Scientist: A lone histidine stands out on this mostly helical site, among leucines, alanines and serines. The target is a phage gp6-like head-tail connector protein from Betaproteobacteria, and the binder is a 64-residue minibinder.

Target sequence: MPLISMDLALAHLRAESGDEDILIRLYADAAVQAVCDYTERQFYPDQAQLDAAMLAGTAGDAPKVATASVLAAALLMLGHLYANREDTVVGVSVAELPMGAKSLLSSYRVGMGA

Starting binder: MSEEEEENRAERREILEEIKEWPSEEREPFLDAFEVLKENGYLDEWLDELYEEFEEEFEELLER

Computed backbone of the complex, before any changes:
Amino acid sequence: MPLISMDLALAHLRAESGDEDILIRLYADAAVQAVCDYTERQFYPDQAQLDAAMLAGTAGDAPKVATASVLAAALLMLGHLYANREDTVVGVSVAELPMGAKSLLSSYRVGMGA
Amino acid sequence: MSEEEEENRAERREILEEIKEWPSEEREPFLDAFEVLKENGYLDEWLDELYEEFEEEFEELLER
């Protein structure tokens, strides 16, 4: 159901399942939220889930099935959060997407620039 | 082929052309994320076609 599965998150971070699972899940969900906020879109893992959300009336704004580029952007954000997990206590901003993630997502932004 | 599919192809090409212009320290994590997605079974038409069109370019970028 989540856009980034735990298996995918662990593979990207080169981490083992264990004591950090809850934190990694939280970062993966935060990464997906950051991607959705940046693009002003709600992403779904496949067409079936998008269709179900449309039928249920729970689809978000400008819904779209996530492509590999969207997933890569979310993974980059997840890696950013994970790498900075100790520094977030000192107030270093982690709200900003990495440069590469912003580039991947620029074509998915709703109506911006016109 | 639908208009949506043609737009998706154009978007993929633009992204890859842009990535080729980045410094390697920004590009390498990007390409690693794509490889992780492929290795973990996130197969979709977008990724497969991307790899077929730019296979040589990806391999050259990784060598740098």

Colleague: All the structures and binding effects here come from prediction, not measurement. The starting design has no reliable bound pose, and each variant is compared with the working design, the best so far.

Scientist: What happens with F34R+D44H, in the binder's second helix and the loop after it?

Colleague: Neither original residue has contacts to assign, and the variant ranks worse. It also lacks a credible pose, so the structure offers no explanation.

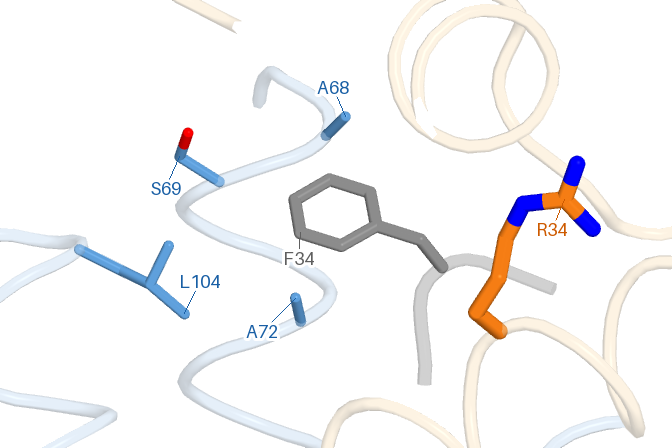
F34R near target A68, S69, A72 and L104, with the old side chain gray, the new one orange and target residues blue. Here and below, any dashes link polar atoms that lie close in one sampled model; some don't hold up in repeat predictions, and the text doesn't count them.

Scientist: And E14R+A33V, in the first and second helices, again with no known contacts?

Colleague: This ranks better and becomes the working design. A pose emerges, with R14 hydrogen-bonding to target S106 and V33 resting against target H12, A72, L75 and L76. Valine plausibly covers that largely nonpolar patch better than alanine, though either substitution could be responsible.

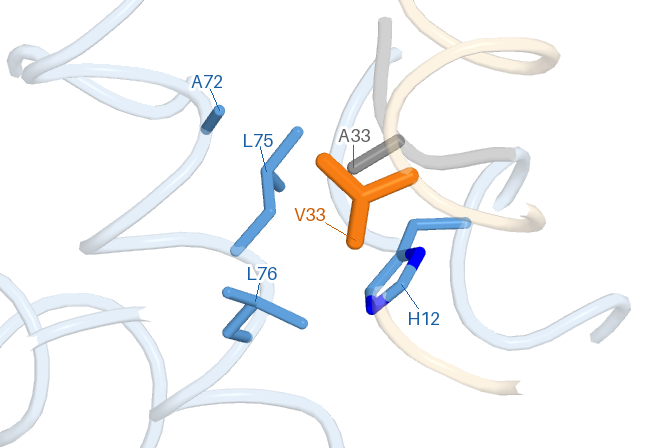
A33V beside target H12, A72, L75 and L76.

Scientist: Binder E18, in the first helix, hydrogen-bonds to target S103, and V33 has that patch. What about E18K+V33N?

Colleague: Computed binding drops sharply, and the pose becomes uncertain. Asparagine would put a polar amide against leucines, while lysine cannot accept a hydrogen bond as glutamate does. Both are plausible costs.

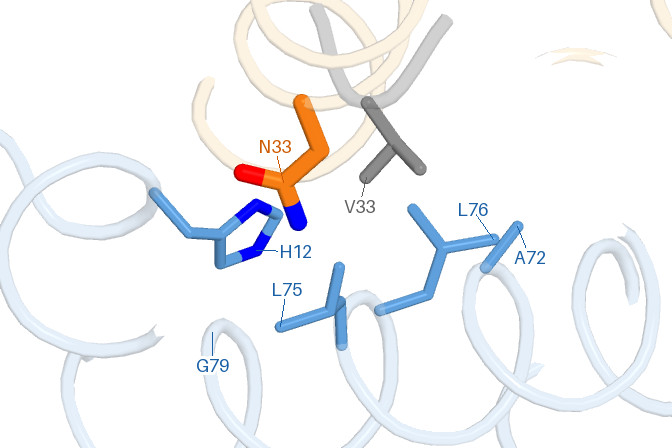
V33N with target H12, A72, L75, L76 and G79.

Scientist: W22Y+D44L alters two binder loops. What do the original residues touch?

Colleague: W22 lies over target M99, G100 and S103, and D44 meets target A68. The pair is expected to hurt, and no dependable pose remains. Tryptophan's broad ring may cover the surface around the glycine better than tyrosine's, but D44L could matter too.

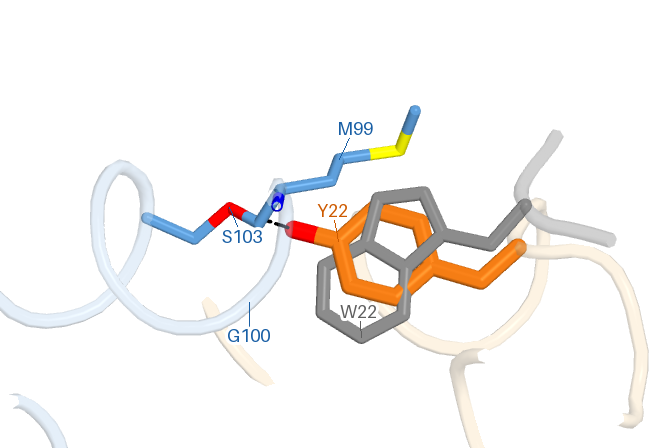
W22Y near target M99, G100 and S103.

Scientist: How about V33I+L47F? Binder V33 sits on the patch by target L75, and L47, in the third helix, touches target A68.

Colleague: It ranks worse. I33 keeps valine's partners, while F47 has no stable contact, and other contacts shift. The larger side chains may fit less comfortably, but the contacts don't settle the cause.

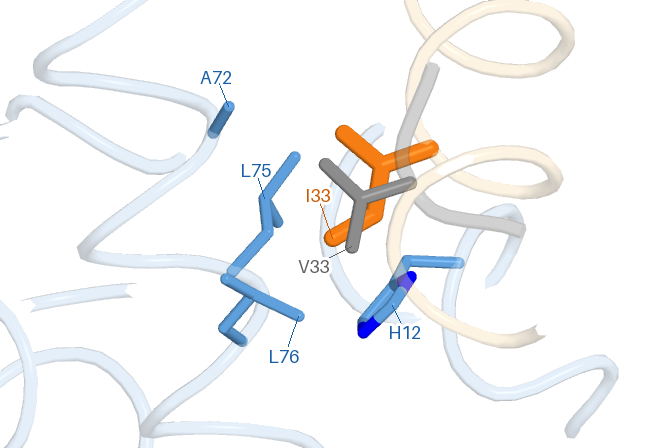
V33I against target H12, A72, L75 and L76.

Scientist: In the binder's second helix, L37 nestles against target L71, A72 and L75, and N40 meets target L8. What does L37H+N40W do?

Colleague: It is predicted to impair binding severely, leaving no trustworthy pose. Histidine is probably too polar for that hydrophobic surface, and tryptophan may crowd its edge.

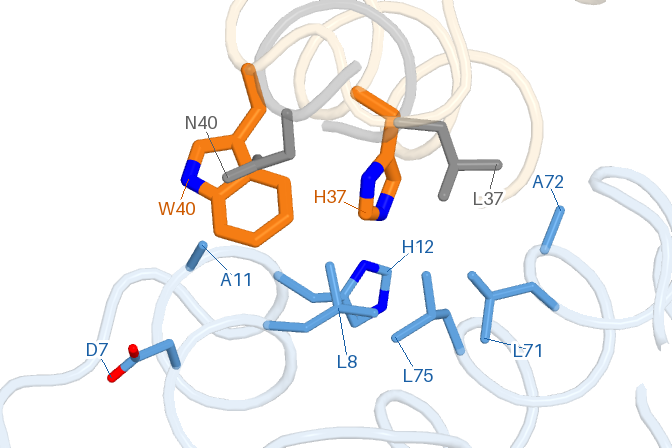
L37H+N40W near target L8, H12, L71, A72 and L75.

Scientist: Take V33F+D44Q, replacing the valine beside target H12 and L75 and the aspartate on target A68.

Colleague: That ranks far worse, and the pose is no longer convincing. Phenylalanine may be too bulky where valine fits, although D44Q clouds that reading.

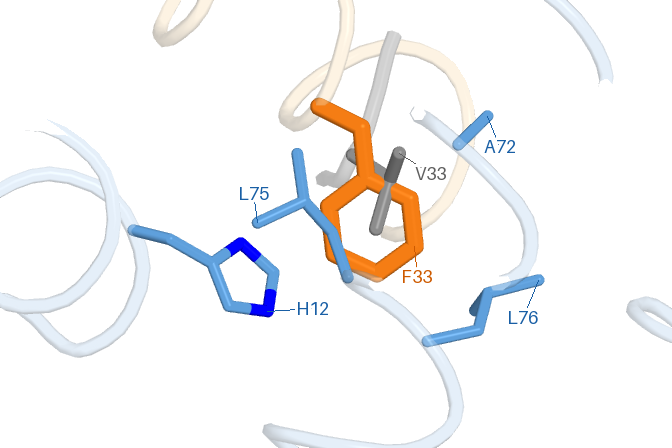
V33F beside target H12, A72, L75 and L76.

Scientist: What about V36L+Y42K? Binder V36, in the second helix, touches target H12, and loop residue Y42 touches target L8 and L71.

Colleague: Computed binding goes up, so both are carried forward. L36 reaches target L8 and A11 as well as H12. K42 keeps tyrosine's partners, presumably through its hydrocarbon stem, while binder N40 loses target L8. Leucine's extra reach is a likely contributor.

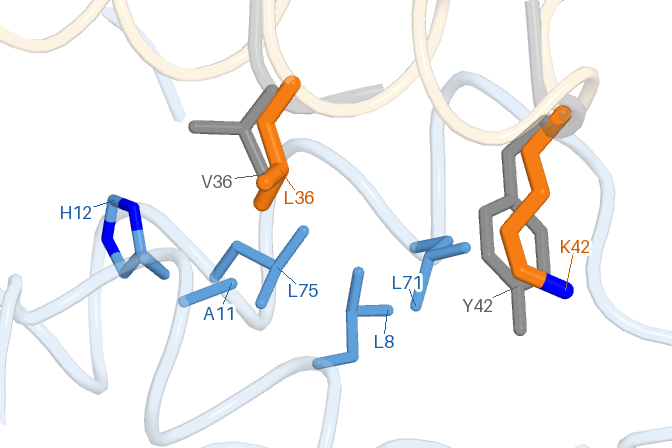
V36L+Y42K with target L8, A11, H12, L71 and L75.

Scientist: Binder K20 has no lasting target contact, and P29, in the second helix, only grazes target L76. Does K20R+P29A matter?

Colleague: The ranking is essentially unchanged, and the working design stays. R20 remains uninvolved and A29 still grazes the leucine, which suggests peripheral positions. Binder E26 loses a hydrogen bond to the target M99 backbone without evident cost.

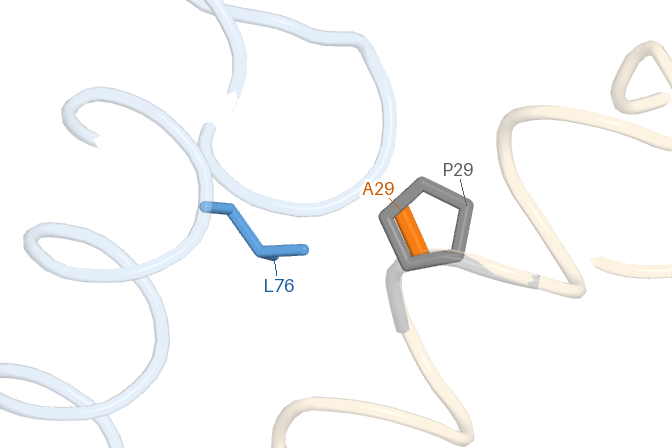
P29A next to target L76.

Scientist: And L43M+L50S? The binder's loop residue L43 brushes target A68, and its third-helix L50 brushes target L104.

Colleague: This is expected to reduce affinity. M43 sits more fully on target A68, but S50 makes no stable contact, and binder F30 loses target L76 amid other rearrangements. Perhaps serine removes hydrophobic support between the binder's helices.

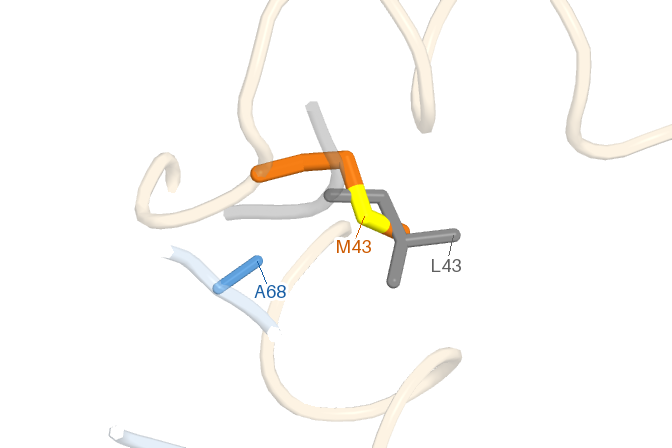
L43M beside target A68.

Scientist: What do the residues replaced in E17A+I19F+L43A+F54I contribute?

Colleague: L43 skims target A68, while E17 and I19 in the first helix and F54 in the third have no consistent target contact. The variant ranks better and takes over as the working design. The new residues engage the target no more than the old, though binder I15 gains target L104. Internal packing may improve, but the contacts don't explain much.

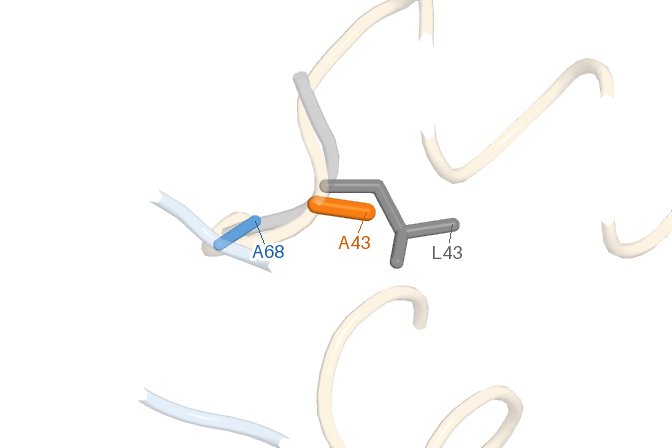
L43A near target A68.

Scientist: Binder E18 hydrogen-bonds to target S103, and L47 leans on target A68. How does E18Q+L47S fare?

Colleague: Predicted binding stays about level, so neither is adopted. Q18 preserves the hydrogen bond, suggesting that the charge is dispensable. S47 only skims target A68 and binder D44 loses it, perhaps offset by binder F34 gaining target A72 and L104.

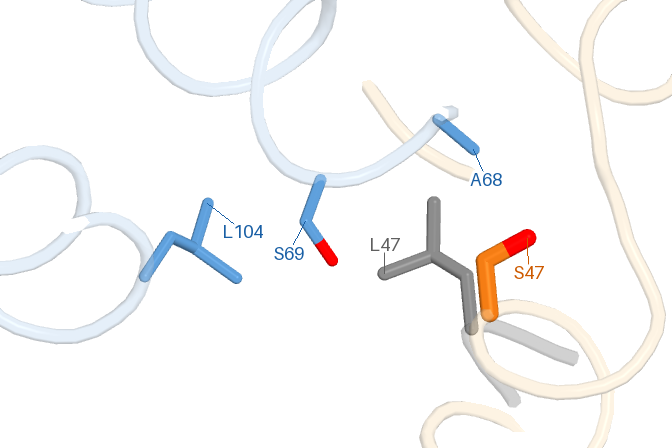
L47S with target A68, S69 and L104.

Scientist: Where do the residues in E11K+E26L+F34Y+K42V start?

Colleague: Binder E11, in the first helix, grazes target S107. E26, in the second, lies against target M99 and hydrogen-bonds to its backbone. F34 has no regular partner, and K42 touches target L8 and L71. Together the substitutions are expected to hurt badly. K11 gains hydrogen bonds to target S107 and the L104 backbone, and Y34 stays uninvolved. L26 keeps only nonpolar contact, and V42 just brushes target A68 and L71. Those losses may outweigh the gains, but no single cause stands out.

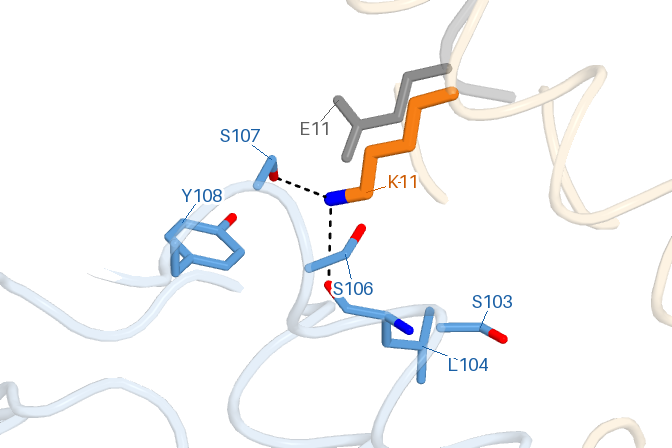
E11K among target S103, L104, S106, S107 and Y108.

Scientist: Consider E18L+F30M. Binder E18 bonds to target S103, and F30, in the second helix, covers target L76, G100 and L104.

Colleague: Computed binding falls steeply. L18 touches the serine but cannot hydrogen-bond through its side chain, and M30 loses target G100. Binder W22 and E26 also loosen their hold on target M99. A flat ring probably fills the space over glycine better than flexible methionine, though the lost bond to serine may matter as much.

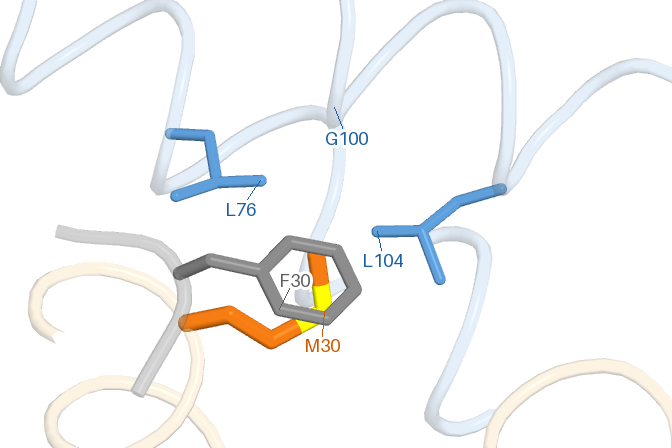
F30M against target L76, G100 and L104.

Scientist: What about F34L+W46H? Binder F34 has no persistent contact, and W46, in the third helix, lightly touches target S69 and L104.

Colleague: It is predicted to improve binding, and both join the working design. L34 has no persistent contact either, and H46 only grazes target S69. Binder L47 gains that serine, while I15 and K42 lose contacts. Smaller side chains may let the helices settle, but the contacts give no clear reason.

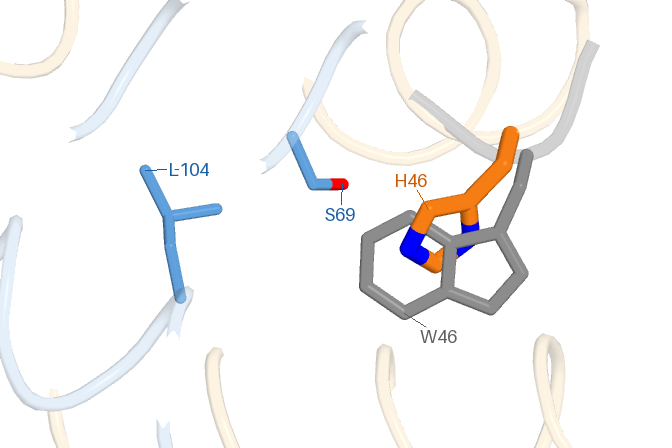
W46H near target S69 and L104.

Scientist: And E11D+L36K+L37F+H46R?

Colleague: Binder E11 skims target S103, L104 and S107, and H46 skims target S69. L36 covers target L8, A11 and H12, and L37 covers target L71, A72 and L75. The variant ranks worse. D11 still grazes target S107, F37 adds target A68, and R46 hydrogen-bonds to target S69 and the L104 backbone. However, K36 loses leucine's contacts, and binder F30 and V33 each lose a target leucine. Weaker hydrophobic packing seems to outweigh the new bonds.

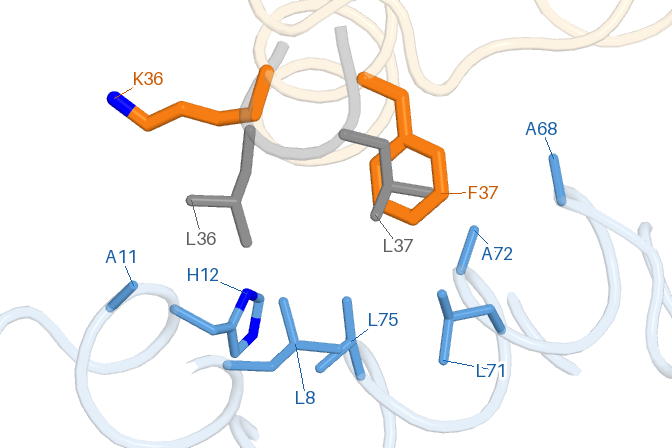
L37F+L36K with target L8, A11, H12, L71, A72 and L75.

Scientist: E26V+F30S replaces the glutamate bonded to the target M99 backbone and the ring over target L76, G100 and L104. What follows?

Colleague: A large reduction in affinity is expected. V26 touches the methionine without the hydrogen bond, and S30 scarcely reaches target L76 and G100. Serine probably leaves that hydrophobic surface poorly covered, though E26V may share the cost.

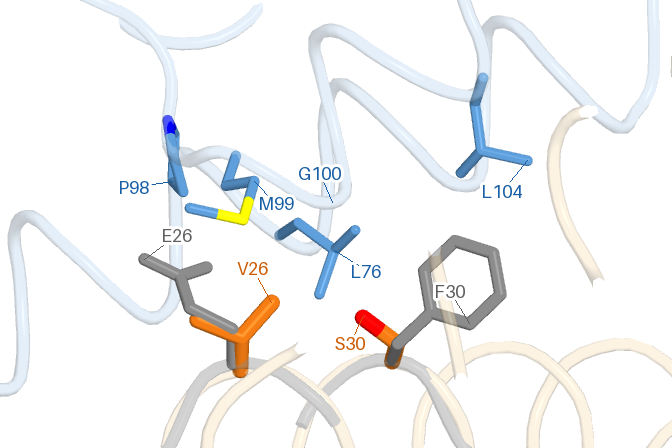
E26V+F30S near target L76, M99, G100 and L104.

Scientist: How about L36V+D44I, with binder L36 on target L8, A11 and H12, and D44 on target A68?

Colleague: It ranks much worse. V36 retreats to target H12 alone, while I44 keeps target A68. This supports the value of leucine's reach, but aspartate may also help shape the binder's loop.

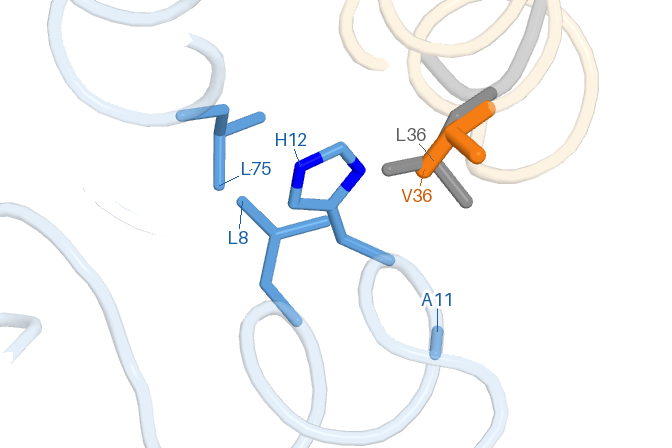
L36V beside target L8, A11, H12 and L75.

Scientist: Which design is best overall?

Colleague: The one carrying E14R+E17A+I19F+A33V+F34L+V36L+Y42K+L43A+W46H+F54I. It ranks far better than the start and has a confidently predicted interface.

Final binder: MSEEEEENRAERRRILAEFKEWPSEEREPFLDVLELLKENGKADEHLDELYEEIEEEFEELLER

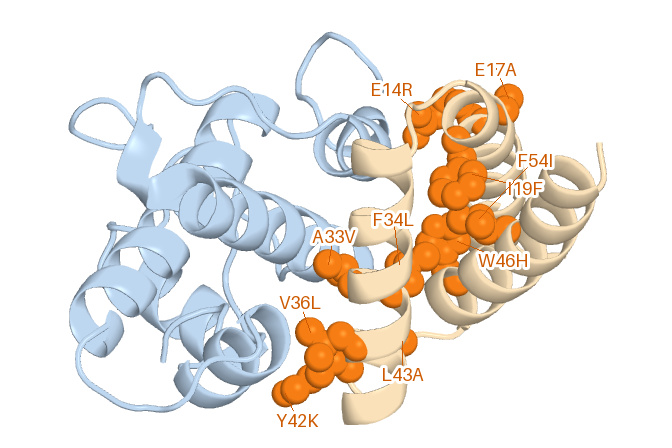
The final complex, with the target pale blue, the binder pale orange and side chains that differ from the start as orange spheres.

Scientist: So what does this target want from a binder?

Colleague: The predictions favor a hydrophobic face on the binder's second helix. That means an aromatic F30 over target L76, G100 and L104, a compact V33 against target A72, L75 and L76, L36 reaching target L8, A11 and H12, and L37 on target L71, A72 and L75. Beside it, the broad ring of binder W22 covers target M99, G100 and S103.

At the edge, they favor hydrogen-bonding side chains: binder R14 to the target S103 backbone, E18 or perhaps glutamine to that same serine, and E26 to the target M99 backbone. Binder D44 and L47 rest on target A68, and L47 also meets target S69.

They disfavor polar residues on the hydrophobic face, extra bulk at binder position 33, shortening L36, and trading packing for peripheral hydrogen bonds. Every variant replacing D44 also ranks worse. Since the substitutions always come in groups, each preference for a single position remains an inference.